# Nanobody mutants against the sulfurtransferase TusA

Target, the sulfurtransferase TusA from Alphaproteobacteria: MNCDKYYYRVIDLSGLRCPIPVLRLKKELNTEKSGSIIKVFTTDPATLKDFEIFCNKTGDIIIKSFKESDKFVFIIRKKDKL

Starting nanobody, numbered sequentially along the chain: DVQLVESGGGLVNPGGSLRLSCAASGRSISDDAMGWFRQAPGKEREFVVAISFSGGTADAVSLEGRFTISRDNAKNTVYLQINSLRPEDTAVYYCASFGYGDSDSDDEFLVFDYWGQGTLVTVSS

Folding the sequences together gives this model.
């Protein structure tokens, strides 16, 4: 099924171990425009803490996070500039 | 802002070990992501190892586990332990940390914003 309800940019970091996912997240959010939303998949449970700490420091907002099957899912909004 | 100063480099024999230090000042690194990189003469800067906010670590696979990062929050210092040294490990080694403001860097290997001046490791042949 390829009929997704939302057109989020999807970043799949499954299979990557800490610290690689948070390094990749920083790179990806650097290129996102103010207010843009991305959907991120991970499998390493350390990303729950790493992503929260990172986003708290940058001001990017984790709108929603949840576990789906064997993956962690993060919906993240790039901070507004200003 | 954070200032990083590497130390502990020098001349070592093949098969030896060396521990490099990266002293940070201006900001606590206790909840930062940190990394080590190296640059051999005439080569591009190369990722060695990194440590995340939660303390997880990963090294470049090509380095065969010979490089280990650790952190001492009480001393605001990050270490690089290098074992089984080889002549190809000769390089200037750099410590790096995240920045959390906007960055214009397009370098896909370098997501770190603050860098030390480096410390030279020479492995004799």
């Amino acid at each position: 099924m390829n009929c997704d309800k939302y057109y989020y940019r999807v970043i799949d970091l499954s299979g990557l171990r800490c610290p690689i996912p948070v390094l990749r997240l920083k790179k990806e959010l650097n290129t996102e425009k103010s207010g843009s939303i991305i959907k991120v998949f991970t499998t390493d449970p350390a990303t729950l803490k790493d992503f929260e700490i990172f986003c708290n420091k940058t001001g990017d907002i984790i709108i929603k996070s949840f576990k789906e099957s064997d993956k962690f899912v993060f919906i993240i909004r790039k901070k507004d500039k200003l | 802002d954070v200032q990083l100063v590497e130390s502990g480099g020098g001349l070592v024999n093949p098969g030896g070990s060396l521990r490099l230090s990266c002293a940070a000042s201006g900001r606590s690194i206790s909840d930062d992501a940190m990394g080590w990189f190296r640059q051999a003469p005439g080569k591009e800067r190369e990722f060695v190892v990194a440590i995340s906010f939660s303390g997880g670590t990963a090294d470049a696979v090509s380095l065969e586990g010979r490089f280990t990062i650790s952190r001492d929050n009480a001393k605001n210092t990050v270490y690089l332990q290098i074992n089984s040294l080889r002549p190809e490990d000769t390089a200037v080694y750099y410590c790096a940390s995240f920045g959390y403001g906007d960055s214009d860097s397009d370098d896909e290997f370098l997501v770190f914003d603050y860098w030390g001046q480096g410390t030279l490791v020479t492995v004799s042949s």

All structures and effects on binding reported here were computed, and none was measured in a laboratory.

## 1. Y100F

The CDR3 mutation Y100F was predicted to weaken binding. Without the hydroxyl, the ring still lay against target Phe54, Lys57 and Thr58. Binder Phe98 gained contacts with target Val22 and Lys26, binder Phe53 lost target Lys57, and Ala50 replaced Ala58 as a binder contact for target Pro19. These mixed shifts did not explain the decline, and the starting design was retained.

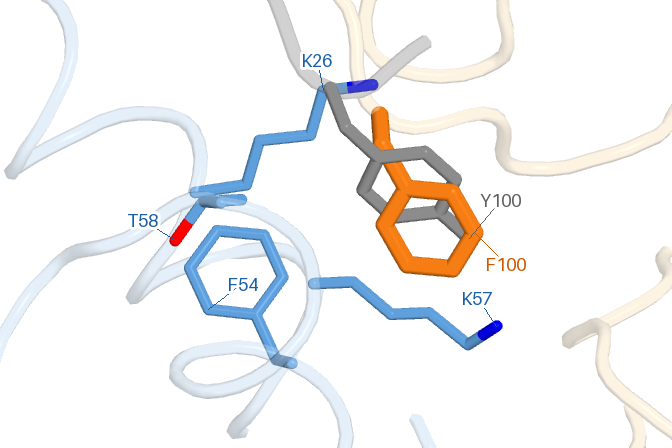
Y100F, with the old side chain in gray, the new one in orange, and target Lys26, Phe54, Lys57 and Thr58 in blue. Only one of the repeated predictions is pictured each time, with dashes for its possible hydrogen bonds; some don't hold up in repeat predictions, and the text doesn't count them.

## 2. A58T, F98M, Y100F, G101S

This mutant outperformed the starting design in silico and became the best design so far. In CDR2, binder Ala58 had touched target Pro19, whereas Thr58 hydrogen-bonded to the backbone of target Arg17 and Cys18 and rested against Ile20. In CDR3, Met98 kept the contacts of Phe98 with target Leu23, Lys26 and Phe54, adding Val22 and a backbone hydrogen bond to Lys26. Binder Phe100 kept its partners, Ser101 grazed target Lys26 and Asn30, and Ser103 gained a backbone hydrogen bond to Asn30.

The added contacts at position 98 had also appeared in mutant 1, so the new bonds from binder Thr58 and Ser103 were likelier sources of the gain, although no mutation could be credited individually.

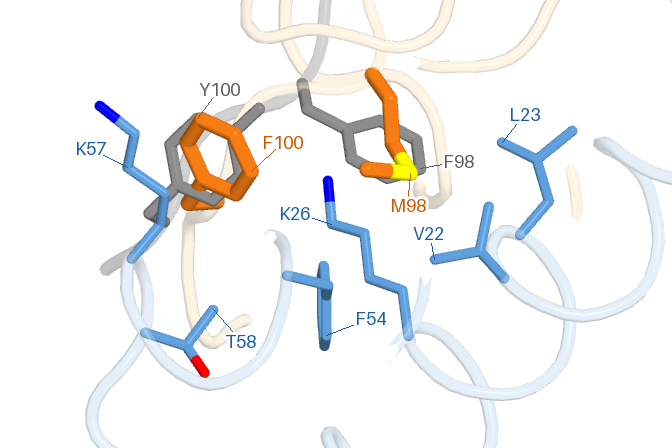
F98M and Y100F with target Val22, Leu23, Lys26, Phe54, Lys57 and Thr58.

## 3. F53R

Predicted affinity was far lower with F53R, and the mutation was discarded. Binder Phe53, in CDR2, had lain against target Val22, Asp50, Ile53 and Phe54, but the mutant could not be placed reliably. A long, charged side chain may have suited this largely nonpolar patch poorly, despite the nearby aspartate.

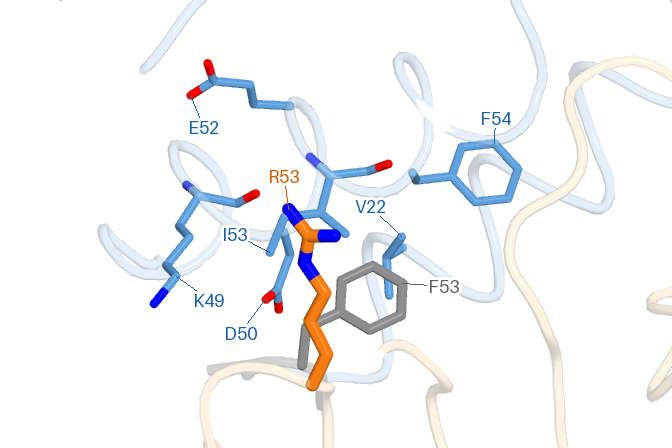
F53R laid onto the earlier design's pose, with target Val22, Asp50, Ile53 and Phe54.

## 4. S52Y, T58S, M98F, G99F

Together these mutations were predicted to be very harmful, and none was kept. No dependable binding mode emerged. Binder Ser52 had touched target Pro19 and hydrogen-bonded to Asp50, while Gly99 had bonded through its backbone to target Lys26. Aromatic rings may have crowded both sites, although the changes at binder positions 58 and 98 could also have contributed.

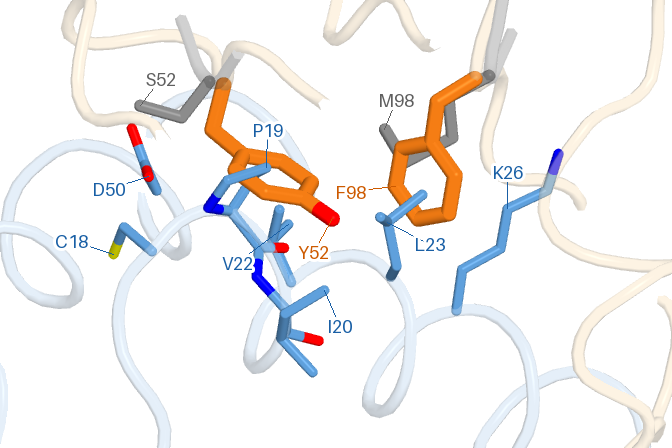
M98F and S52Y laid onto the earlier design's pose, with target Pro19, Val22, Leu23, Lys26 and Asp50.

## 5. S52K, G56S, T57S, G99S

This combination underperformed severely in silico and was dropped. Its position on the target was uncertain. Binder Gly56 and Thr57 had only brushed the target loop around Cys18 and Pro19, so the more likely causes were the enlargement of Ser52 and Gly99, both of which had formed hydrogen bonds to the target.

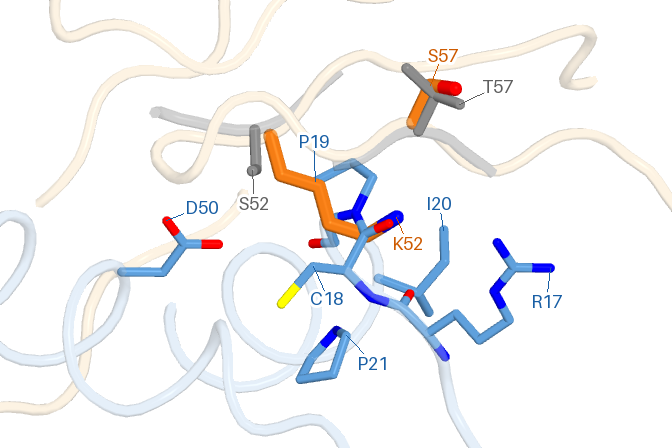
S52K and T57S laid onto the earlier design's pose, with target Arg17, Cys18, Pro19 and Asp50.

## 6. S52Y, S103R, L110D, F112I

These mutations were predicted to weaken binding greatly, leaving mutant 2 as the best design so far. Again, no trustworthy pose was obtained. Binder Ser103 had bonded to target Asn30 and Phe112 had touched Leu23, while Leu110 had no stable contact. A large residue at binder position 52, shared with mutants 4 and 5, suggested crowding near target Pro19 without isolating it as the cause.

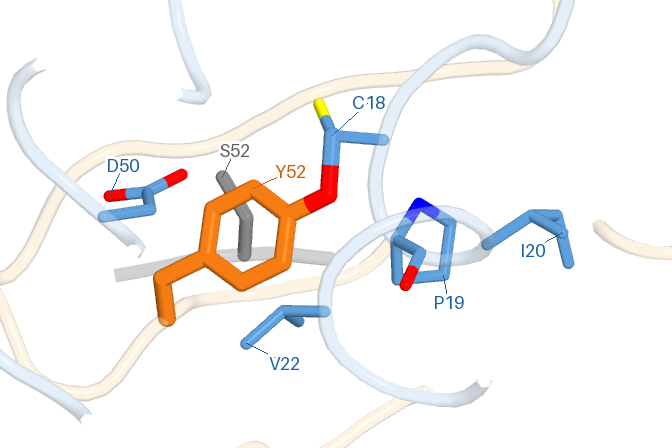
S52Y with target Cys18, Pro19, Ile20, Val22 and Asp50.

## 7. F112Y

The CDR3 mutation F112Y was predicted to be harmless but brought no gain, and it was not adopted. Binder Tyr112 met target Leu23 just as phenylalanine had. The ring apparently supplied the contact, and the hydroxyl found no target partner.

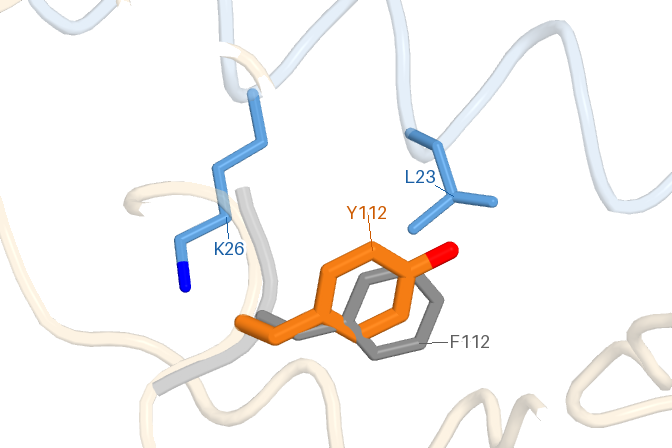
F112Y with target Leu23 and Lys26.

## 8. F53V

F53V was predicted to strengthen binding and was carried forward. Valine retained contact with target Asp50 and Ile53 but no longer reached Val22 or Phe54. Binder Asp31, in CDR1, now touched target Ile53, and binder Ser52 lost its hydrogen bond to Asp50. Since the gain came with a smaller footprint at this position, a compact nonpolar side chain may have let the neighboring loops settle more comfortably.

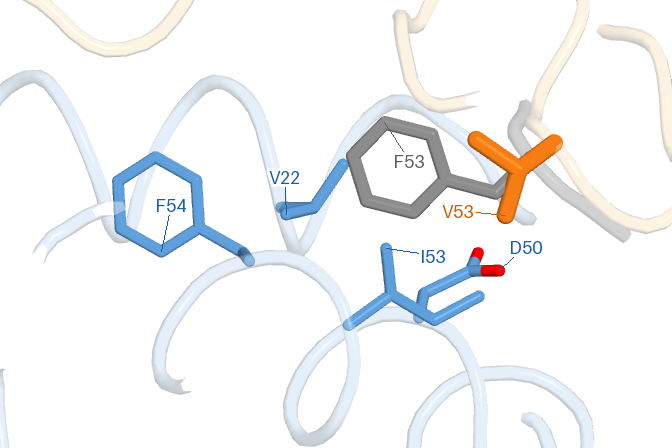
F53V with target Val22, Asp50, Ile53 and Phe54.

## 9. S52G

With S52G, predicted affinity was higher, and this mutant became the best design so far. Binder Ser52 had pressed against target Cys18 and Pro19, which glycine only grazed, while binder Ala33 gained contact with Pro19. Removing the side chain may have made room for the proline, consistent with the poor predictions for mutants carrying tyrosine or lysine here.

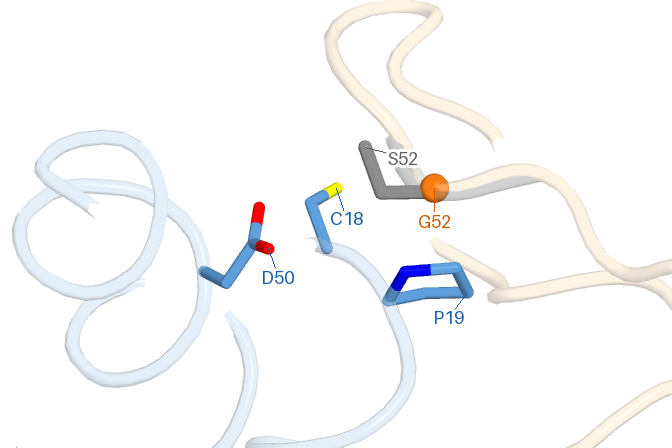
S52G with target Cys18, Pro19 and Asp50.

## 10. I51V, G52S, D102E, S103Q

This mutant underperformed the best design so far by a wide margin in silico and was set aside. Binder position 51 remained marginal to the interface. The restored Ser52 touched target Pro19, and both it and binder Ser54 hydrogen-bonded to target Asp50, but Ala33 lost Pro19. In CDR3, Glu102 kept the salt bridges to target Lys78, Lys79 and Lys81 with less packing, Gln103 kept only the backbone bond to Asn30, and Asp104 lost its bridge to Lys81. Reversing the favorable S52G mutation probably contributed, and the new bonds to Asp50 did not compensate.

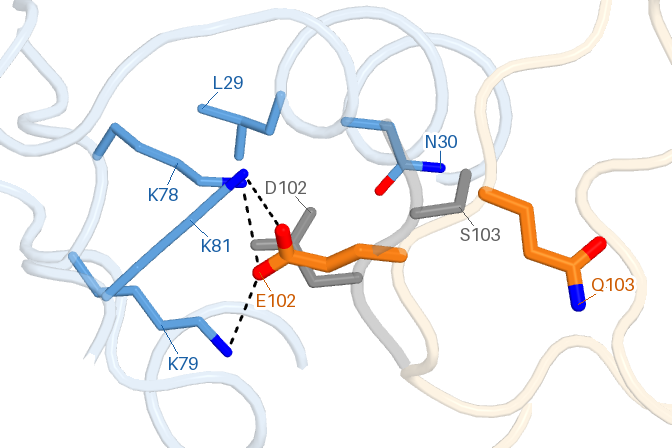
D102E and S103Q with target Asn30, Lys78, Lys79 and Lys81.

## 11. S103V

Predicted affinity was essentially unchanged by S103V, so serine was retained. Valine preserved the backbone hydrogen bond to target Asn30 but could not form the side-chain bond, and binder Asp104 lost its salt bridge to target Lys81. Both lost interactions therefore appeared dispensable.

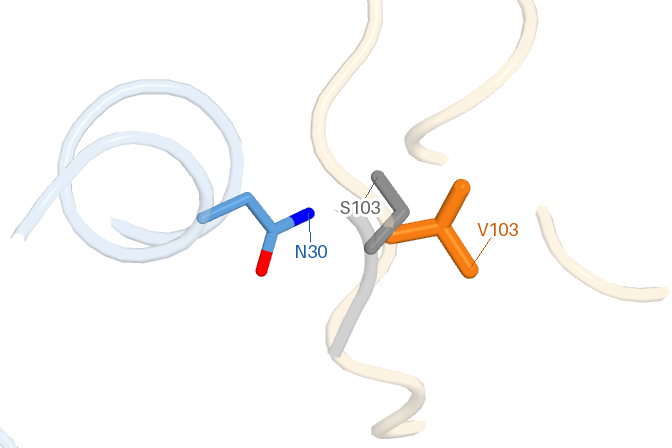
S103V with target Asn30.

## 12. D102E

On its own, D102E performed about as well in silico as the best design so far and was not adopted. Glutamate maintained the salt bridges to target Lys78, Lys79 and Lys81, although packing against Lys81 and the side-chain bond from binder Ser103 to target Asn30 disappeared. The flexible lysines seemed to accept either acid, making this mutation an unlikely sole cause of the decline in mutant 10.

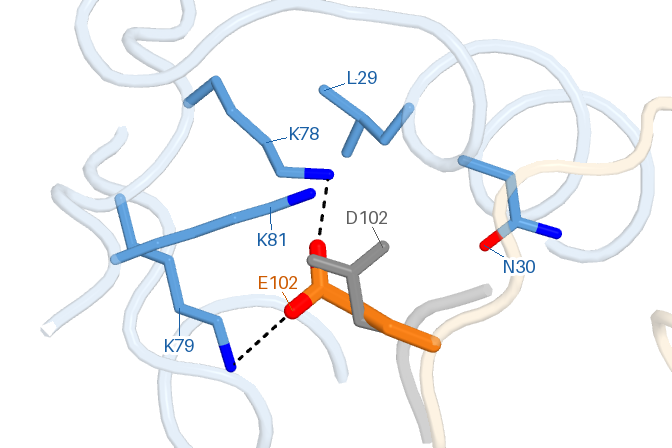
D102E with target Asn30, Lys78, Lys79 and Lys81.

## 13. M98E, F100D, E108Q, V111Q

This set of CDR3 mutations was predicted to be highly damaging and was rejected. It yielded no reliable complex. Binder Met98, Phe100 and Val111 had covered a helical surface that included target Val22, Leu23, Phe54 and Thr58, and Glu108 had touched Lys27. Replacing the nonpolar residues with charged or polar ones probably undermined that packing, even with target lysines close by.

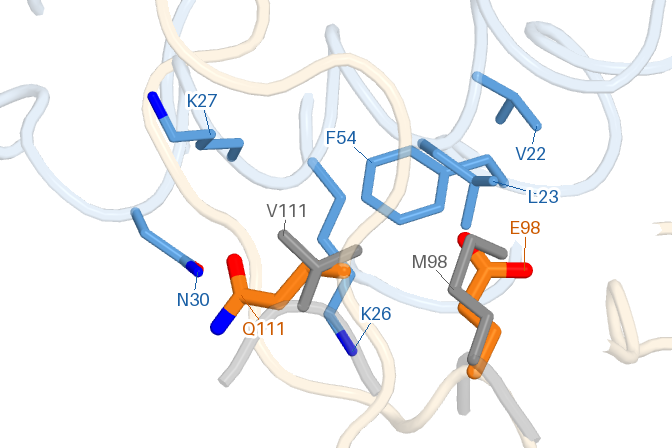
M98E and V111Q laid onto the earlier design's pose, with target Val22, Leu23, Lys26, Lys27 and Phe54.

## 14. S28T

The CDR1 mutation S28T was predicted to be neutral and was not carried forward. Neither serine nor threonine made a lasting contact with the target.

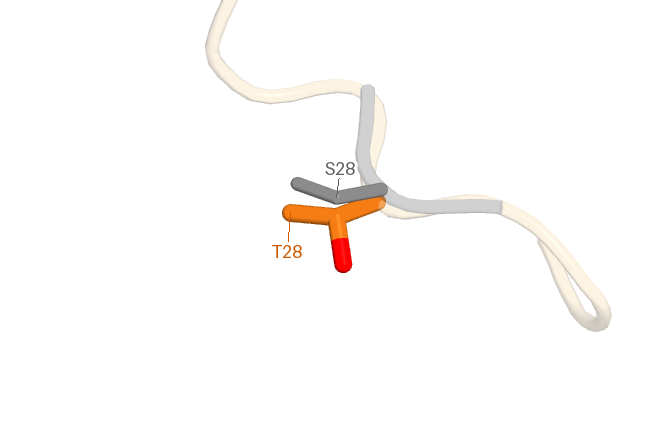
S28T, with no target residue close enough to be drawn.

## 15. V53W, M98L, D102F, D104N

Predicted affinity fell sharply with these mutations, and all were discarded. Binder Trp53 reached target Val22 and Phe54, as the earlier phenylalanine had, while Leu98 lost both. Phe102 traded the salt bridges for broad packing that included target Leu29, Asn30 and Phe54, and Asn104 lost the bridge to Lys81. Binder Ser101 gained a backbone bond to target Lys26, but Asp31 lost target Ile53 and Ala33 lost Pro19, undoing gains from mutants 8 and 9. Renewed bulk at position 53 and the loss of negative charge were both plausible causes.

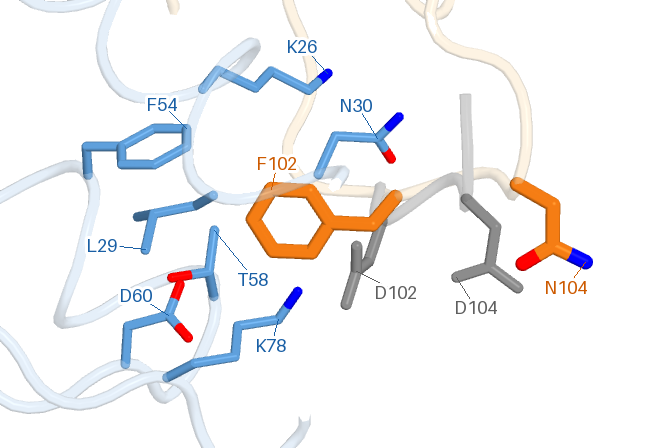
D102F and D104N with target Lys26, Leu29, Asn30, Phe54, Thr58 and Lys78.

## 16. G99R

G99R alone was predicted to weaken binding drastically, so glycine was kept. Binder Gly99 had formed a backbone hydrogen bond to target Lys26, whereas the mutant had no well-defined pose. Arginine may have been repelled by the lysine, but the poor showing of mutants carrying phenylalanine or serine here also suggested a need for glycine's small size or backbone flexibility.

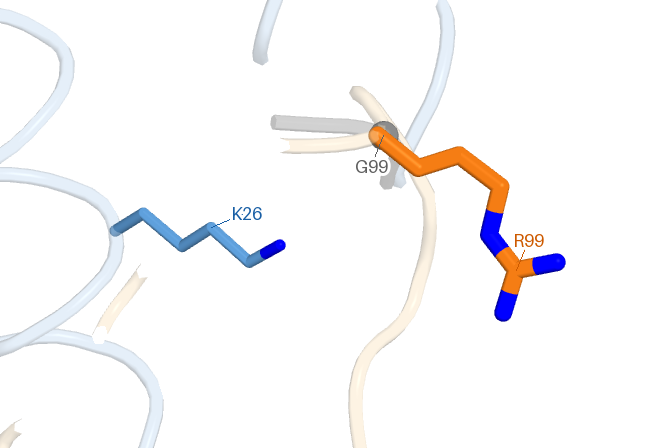
G99R laid near target Lys26.

## 17. D106Q

The CDR3 mutation D106Q made little difference in silico and was not retained. Binder Asp106 had only skimmed target Lys27 and Thr31, while glutamine packed against both and hydrogen-bonded to Thr31. These added contacts brought no predicted benefit, perhaps because they replaced similar interactions with water.

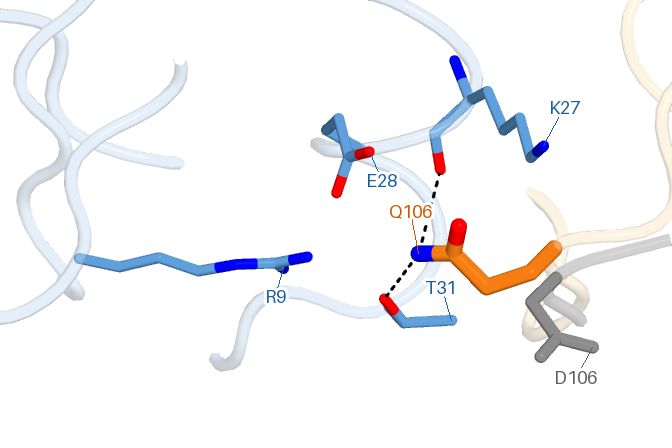
D106Q with target Arg9, Lys27, Glu28 and Thr31.

## 18. I51S, T58V, E108W, V111G

This mutant was predicted to bind far more weakly than the best design so far and was not kept. Binder position 51 still had only slight contact with target Pro19. Binder Val58 touched target Arg17 and Ile20 but lacked the hydroxyl that had bonded to the loop backbone. Trp108 lost target Lys27, and Gly111 kept its backbone bond to Lys26 but gave up packing against Leu23, Lys26 and Lys27. Binder Ser54 gained a bond to target Asp50, while Gly99, Ser103 and Asp104 each lost a polar interaction. With losses in both loops, no single mutation could be blamed.

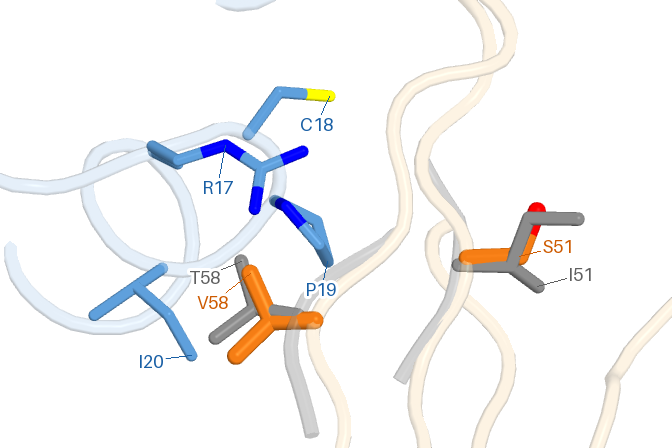
T58V and I51S with target Arg17, Cys18, Pro19 and Ile20.

## Final design and target preferences

Mutant 9 was the best design overall. It carried S52G, F53V, A58T, F98M, Y100F and G101S, had a confidently modelled interface, and far outperformed the starting nanobody in silico.

Final sequence: DVQLVESGGGLVNPGGSLRLSCAASGRSISDDAMGWFRQAPGKEREFVVAIGVSGGTTDAVSLEGRFTISRDNAKNTVYLQINSLRPEDTAVYYCASMGFSDSDSDDEFLVFDYWGQGTLVTVSS

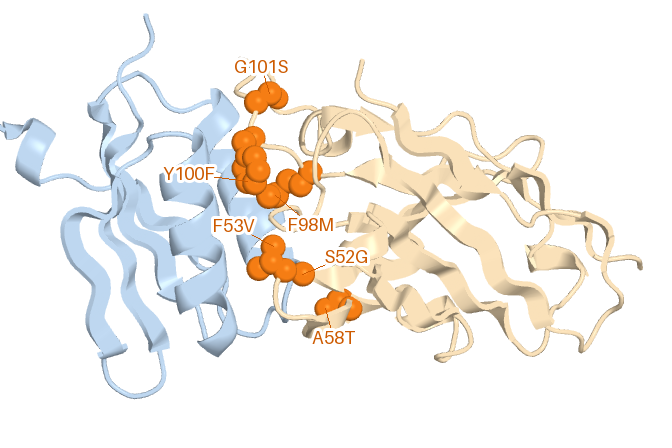
The final complex, with the target in pale blue, the binder in pale orange, and side chains that differ from the start as orange spheres.

Around target Pro19, the predictions favored small binder residues: glycine at position 52, with Ala33 and Ala50 against the proline. They also favored compact valine at binder position 53, beside target Asp50 and Ile53, where binder Asp31 paired with nearby Lys57. Threonine at binder position 58 supplied a hydroxyl to the backbone of target Arg17 and Cys18, although it was never tested alone.

On the target helices bearing Leu23 and Phe54, the predictions favored nonpolar side chains at binder positions 98, 100 and 111, and accepted either phenylalanine or tyrosine at 112. Target Lys26 was held by backbone bonds from binder Met98, Gly99 and Val111 and a salt bridge from Asp113. Either acid at binder position 102 suited target Lys78, Lys79 and Lys81.

The predictions argued against arginine at binder positions 53 and 99, and against Y100F in isolation. Evidence from combined mutations also disfavored bulk at 52 or 53, other replacements for Gly99, polar residues in the nonpolar CDR3 patch, and removal of the charge at 102. Extra contacts alone were a poor guide, since the predictions preferred smaller side chains at 52 and 53 that touched less of the target.